Substitutions in a minibinder against a cyanobacterial Rad52/22 protein

The target is a Rad52/22 double-strand break repair protein from Cyanophyceae, possibly a single domain of it: MQAIEKNNPRIGSFRRSILEILEDFAKPIPSRFIKQKPVFSRRNGQLVKTGEVDYVSWSTYIKLLEYYAPGYDWEIRVQYLGDRTVVEGRLTIRAQEGDFVREATGQEESEVDGYGDPCSNAEASALRRCCAKFGLGLHLWEK

The starting design is a minibinder of 65 residues: MIRTYLFPKVPEVYIKRRRHEDGRLHVTIRVGDREIRETLPGGDVTWEYEPEEDTLRITIEQPDR

This is the structural model for those sequences.
């Protein structure tokens, strides 16, 4: 797909080629930023650990977006469905060829230590999924 | 520096963050019919919903050093 060139004064000041951005996104995230997070599921009302997954902190994704794709937009809408929080996330990469958008949802997955963490977990999940749809951190999902 | 805003009776929440090339963070926060629009020199915006009190807490955190 080839985007039509957009002549916006703000666009010309910080935009990179989309292919250049995607190439940087595809680079493996250094292992020092990769952490282990336990996976839980509910069984008879109790949380039971069912495994571990690799993950990268939300702030690392933000730093990578700021470095590789300055000027990006991150938008969320929050929906409350009973005892569950659902975040609809929309990540916009602003490139020389125009704006590129990926959307994803995240939900409150498992209980964590902090009471503020369920909302943060849903938003972080949406962001990670949007980033993966641009290739950023995608290798964490394939392993 | 930490600022906290509390919103009772939270029907809808929308948050947009745009990181400008000079490092500023432009945020738009809409909660129901209220709106906060700020430009931060850096830092972060987080949120937390407390269902028992039906209260949204938005925290704006800026480095002071």

The site centres on an exposed target strand running from Gly71 to Tyr80, with neighbouring helices that carry Glu66, Cys119 and Glu123. The binder's second strand lies alongside it, with binder Val13, Ile15, Arg17 and Arg19 forming backbone hydrogen bonds to target Val78, Ile76, Trp74 and Gly71, respectively. Trp47 and Tyr49, on the binder's fifth strand, also reach the target. All structures and binding outcomes here are computed, not measured. Each design is made from, and compared with, the best so far, called the working design, which is initially the starting sequence.

In the computational screen, R17Y is predicted to weaken binding. Binder Arg17 forms a salt bridge with target Glu123, beside its backbone bond to Trp74. Tyrosine cannot supply the positive charge, a likely reason that the complex is no longer modelled reliably.

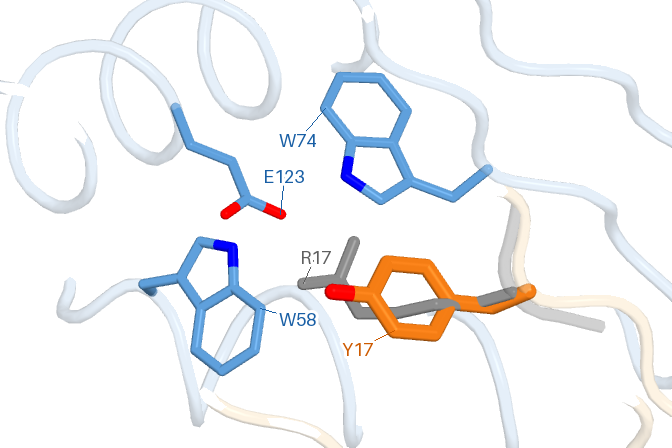
R17Y near target Trp58, Trp74 and Glu123, with the old side chain in gray, the new one in orange and target residues in blue. Only one of the repeated predictions is pictured each time, with dashes for its possible hydrogen bonds; the text follows the consensus of the predictions, so the two can differ.

With R17D, the binder's predicted hold loosens greatly, and its placement becomes uncertain. Aspartate removes the salt bridge and would bring a negative charge toward target Glu123, probably turning attraction into repulsion.

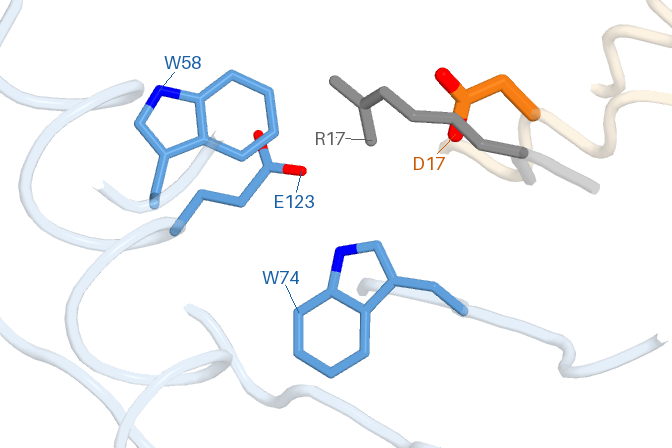
R17D with target Trp58, Trp74 and Glu123.

When E12R is tried, modelled binding holds about steady. Binder Glu12, near the start of the second strand, only grazes target Arg77, and the arginine only grazes Val78. Neither side chain engages closely, which may explain why reversing the charge matters little.

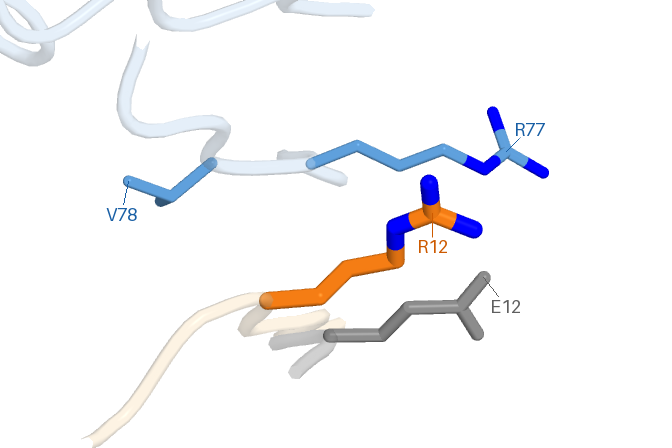
E12R with target Arg77 and Val78.

Together, Y14K and K16Q are predicted to weaken binding sharply. Binder Tyr14 rests against target Glu75 and hydrogen-bonds to it, while binder Lys16 contacts Glu75 and forms a salt bridge with Asp73. The pair removes an aromatic ring and that bridge, and no dependable pose remains. This design alone cannot apportion the loss.

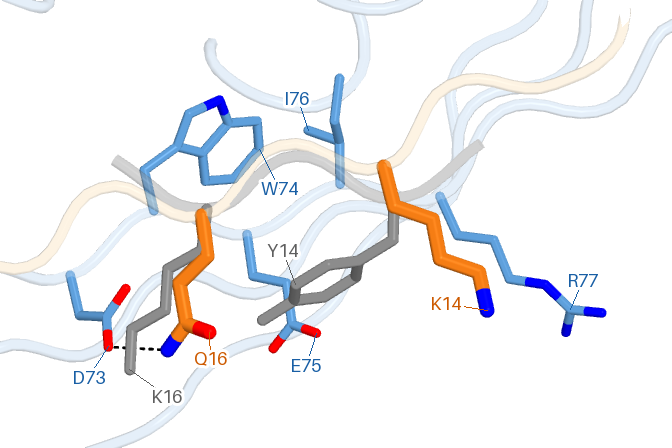
Y14K and K16Q along target Asp73 to Arg77.

With R17M and R18K, the predicted grip loosens and the binder has no well-defined position. Methionine cannot form the salt bridge of binder Arg17 with target Glu123. Lysine keeps the charge that binder Arg18 pairs with target Asp73, but is shorter and offers fewer hydrogen bonds. Either change could contribute.

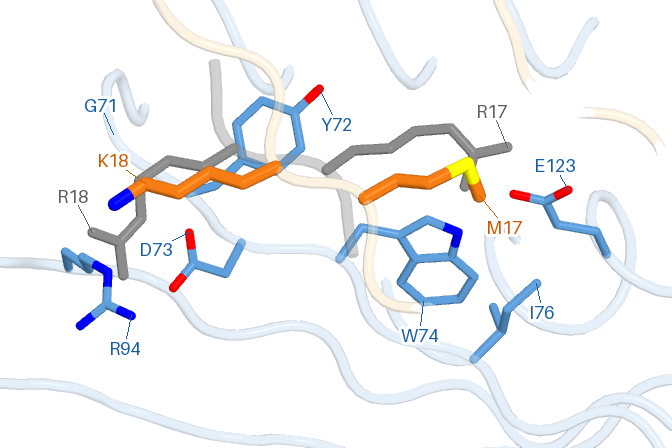
R17M and R18K with target residues including Asp73, Trp74, Arg94 and Glu123.

On testing D44N, computed binding stays about level. Binder Asp44, on the fifth strand, has no stable contact with the target, and asparagine merely brushes target Trp58. Binder Tyr14 gains a contact with target Arg77, without evident benefit.

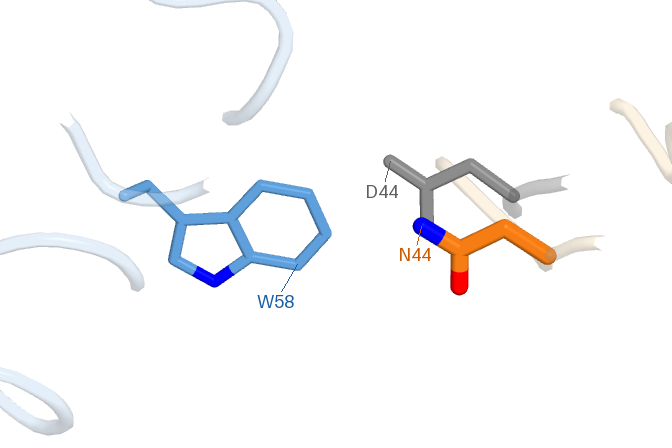
D44N with target Trp58.

The screen predicts much weaker binding for K16I with H20D, and cannot place the binder with confidence. Isoleucine forfeits the salt bridge from binder Lys16 to target Asp73. Binder His20 has no consistent target contact, but aspartate there adds negative charge to a strand facing an acidic surface. The two effects are not separated.

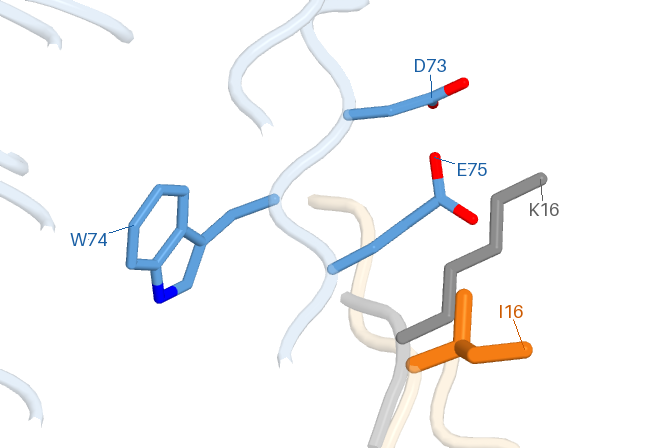
K16I, with the variant laid onto the earlier design's pose, beside target Asp73, Trp74 and Glu75.

With D44T, the predicted hold is essentially unchanged. Neither aspartate nor threonine keeps contact with the target, so binder position 44 appears peripheral and tolerant of small polar residues.

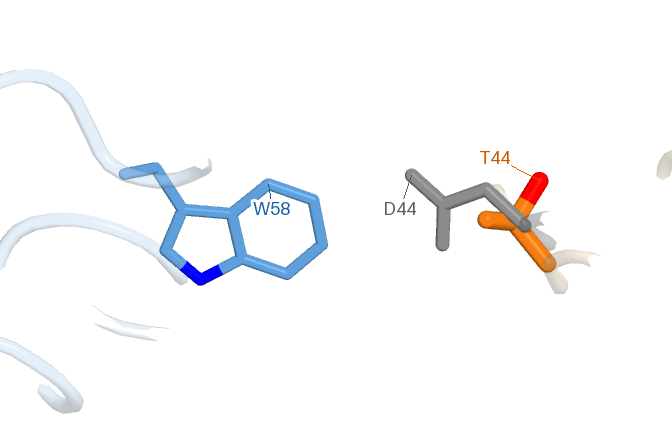
D44T with target Trp58.

When R17L is tried, modelled binding drops steeply and the pose is unresolved. Leucine offers hydrophobic bulk but nothing to pair with target Glu123. Aromatic, acidic and aliphatic replacements of binder Arg17 have now all fared worse, suggesting that its long, positively charged side chain is what matters.

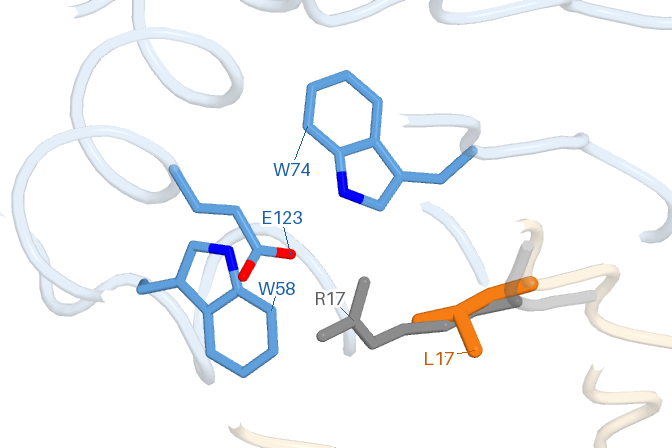
R17L with target Trp58, Trp74 and Glu123.

R18Y is predicted to weaken binding greatly, leaving no trustworthy model of the complex. Binder Arg18 lies against target Asp73 and forms a salt bridge with it, but also sits near the like-charged target Arg94. Tyrosine would remove both attraction and repulsion, and the result suggests the attraction is worth more.

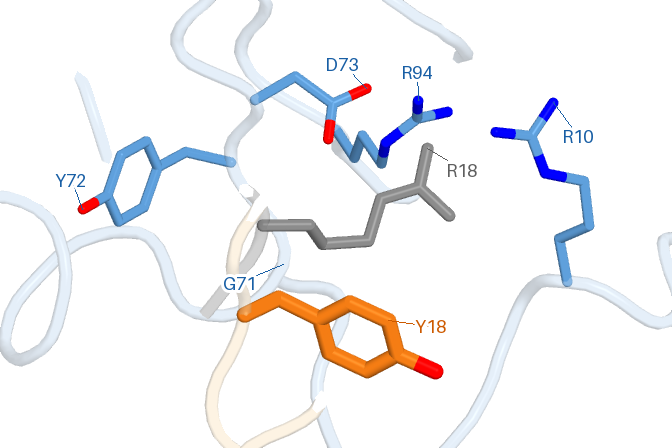
R18Y with target residues including Tyr72, Asp73 and Arg94.

With Y49D, the computed grip stays much the same. Binder Tyr49 lies against target Tyr80; aspartate keeps that contact and also reaches Cys119. Elsewhere, binder Lys9 meets target Tyr80, binder Glu21 meets target Pro70, and binder Arg19 gains a backbone bond to target Tyr72. These additions bring no net gain, but the ring at position 49 seems dispensable.

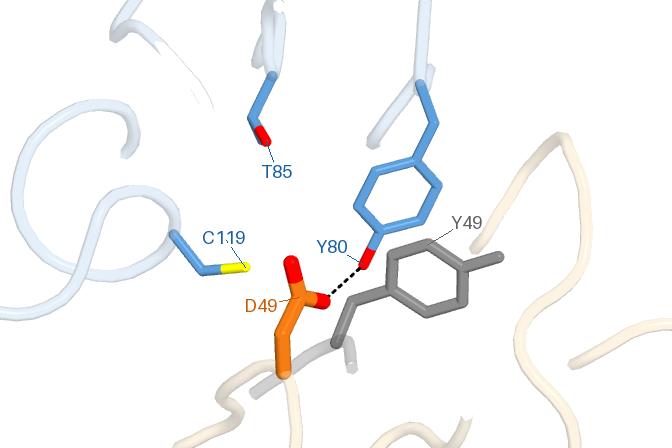
Y49D with target Tyr80, Thr85 and Cys119.

On testing I15T with E48R, predicted binding falls and the binder's position is in doubt. Binder Ile15 sits against target Ile76 within the strand pairing, whereas binder Glu48 has no lasting target contact. The smaller, more polar threonine plausibly weakens that hydrophobic fit, though a role for the charge reversal cannot be excluded.

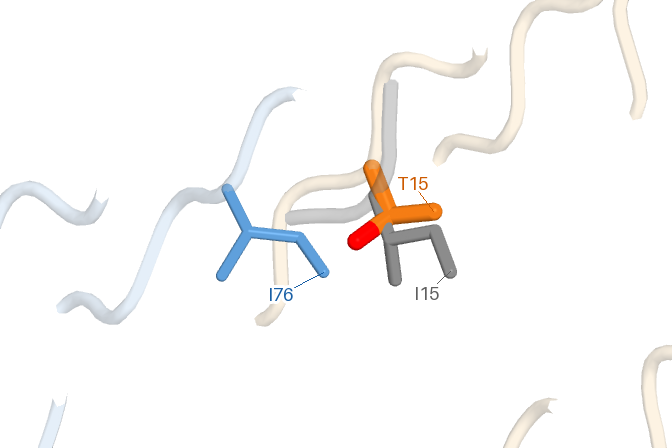
I15T with target Ile76.

Y14K alone is predicted to weaken binding, again without a reliable pose. Lysine could in principle pair with target Glu75, yet it apparently cannot replace the broad surface and hydrogen bond of binder Tyr14. The loss is smaller than with K16Q included, suggesting that binder Lys16 also contributes. No substitution has been kept up to this point.

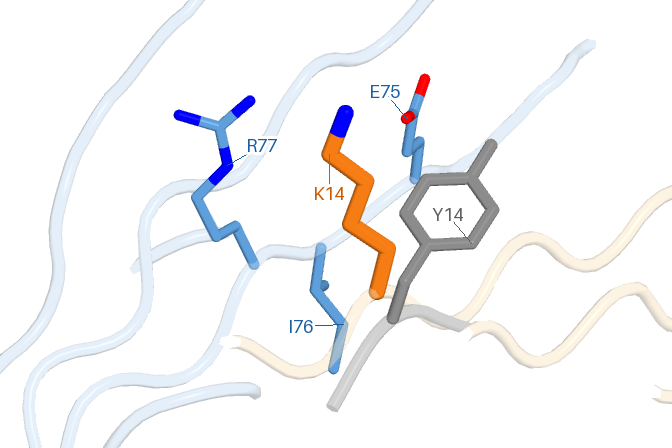
Y14K with target Glu75, Ile76 and Arg77.

With R19F, the predicted hold tightens greatly. Binder Arg19 contacts target Tyr72 and forms a salt bridge with Glu66. Phenylalanine gives up Glu66, nestles against target Ile62 and Tyr72, and has backbone bonds to both Gly71 and Tyr72. A ring against these hydrophobic side chains probably does more than a salt bridge competing with water. The added backbone bond is unlikely to be the whole explanation, since it also appeared with Y49D. R19F enters the working design.

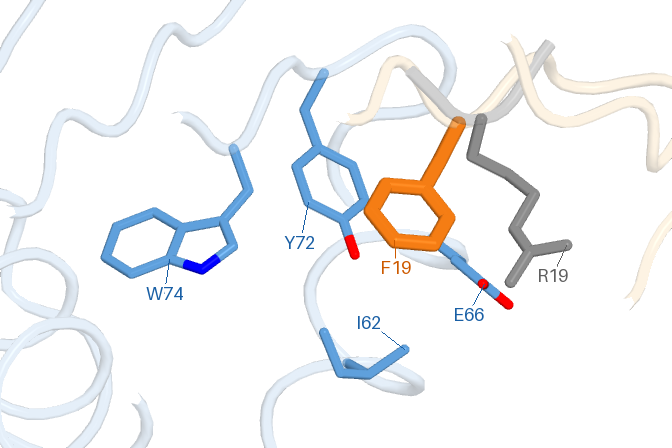
R19F with target Ile62, Glu66, Tyr72 and Trp74.

When T4I and W47S are tried together, modelled binding drops. Binder position 4, on the first strand, stays clear of the target with either residue. Binder Trp47 covers target Ile76, Val78, Thr85, Val87 and Cys119 and hydrogen-bonds to Glu123, whereas serine only skims Asp117 and Cys119. Target Tyr80 gains a backbone bond with binder Pro11 and a contact with binder Leu56. The pair is not kept, and neither substitution can be singled out as the cause.

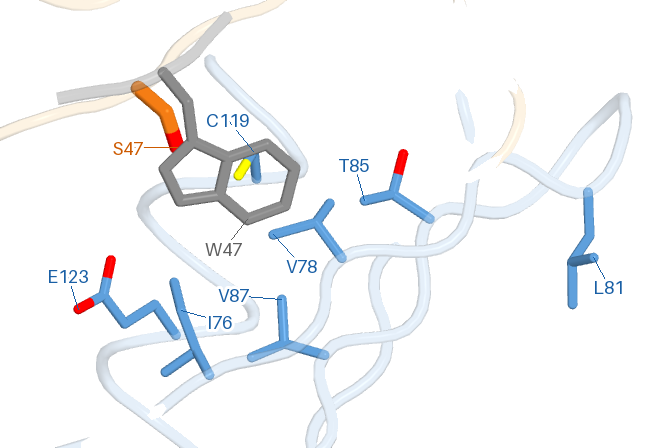
W47S with target residues including Ile76, Val78, Val87, Cys119 and Glu123.

The screen predicts that R24V weakens binding sharply. Neither arginine nor valine at this position, on the binder's third strand, has a persistent target contact, so the contacts do not explain the loss.

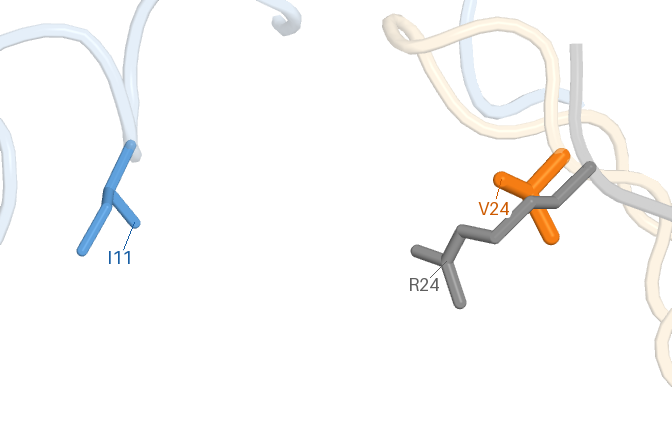
R24V with target Ile11.

With W47F, the predicted grip loosens greatly and no clear pose emerges. Phenylalanine is smaller than binder Trp47 and lacks the ring nitrogen that can hydrogen-bond to target Glu123. It may be too small to fill the same space yet too bulky to allow another arrangement.

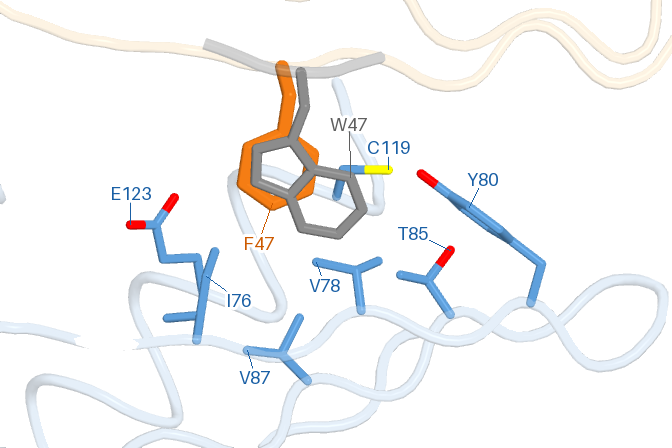
W47F with target residues including Ile76, Val78, Tyr80 and Glu123.

On testing E12S with W47S, modelled binding rises greatly. Binder Glu12 has no regular contact in the working design, whereas Ser12 lies against target Gln79. Binder Ser47 gives up the tryptophan's contacts and hydrogen-bonds to target Tyr80 through both backbone and side chain. Tyr80 again engages binder Pro11 and Leu56, while binder Glu48 comes near the like-charged target Asp117. The two small residues may let the binder settle closer around Gln79 and Tyr80. Neither is tested alone, and W47S fared worse alongside T4I, so the gain belongs to the pair. Both are kept.

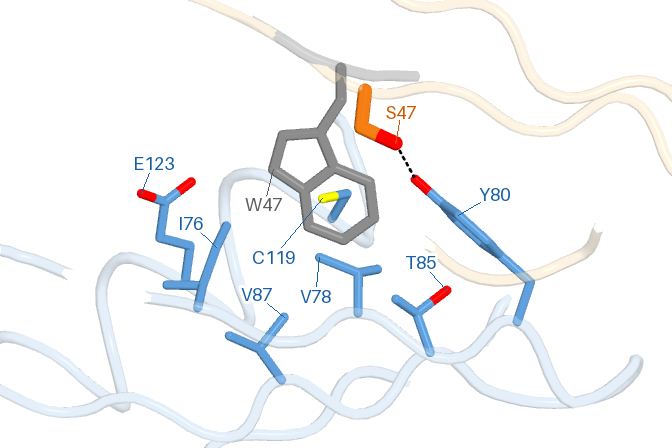
W47S with target residues including Val78, Tyr80, Cys119 and Glu123.

The best design overall carries E12S, R19F and W47S. It has a confidently modelled interface and is predicted to bind far better than the start: MIRTYLFPKVPSVYIKRRFHEDGRLHVTIRVGDREIRETLPGGDVTSEYEPEEDTLRITIEQPDR

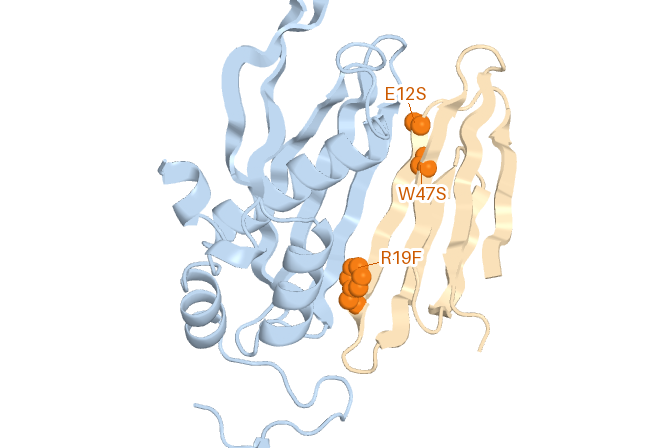
The final complex, with the target in pale blue, the binder in pale orange and side chains that differ from the start as orange spheres.

For this target, the predictions favor a binder strand paired backbone to backbone along target Gly71 to Tyr80. On one face of that strand, binder Tyr14 meets target Glu75, and Lys16 and Arg18 offer positive charge to Asp73. On the other, hydrophobic Val13 and Ile15 meet target Val78 and Ile76, Arg17 reaches Glu123, and Phe19 lies against Ile62 and Tyr72. Serines at binder positions 12 and 47 are favored together, near target Gln79 and Tyr80, while positions 44 and 49 tolerate the changes tried. The predictions argue against removing the positive charges at binder positions 16 to 18, especially by placing an acid at 17. They also disfavor lysine at 14, phenylalanine at 47 and, for reasons the contacts do not reveal, valine at 24.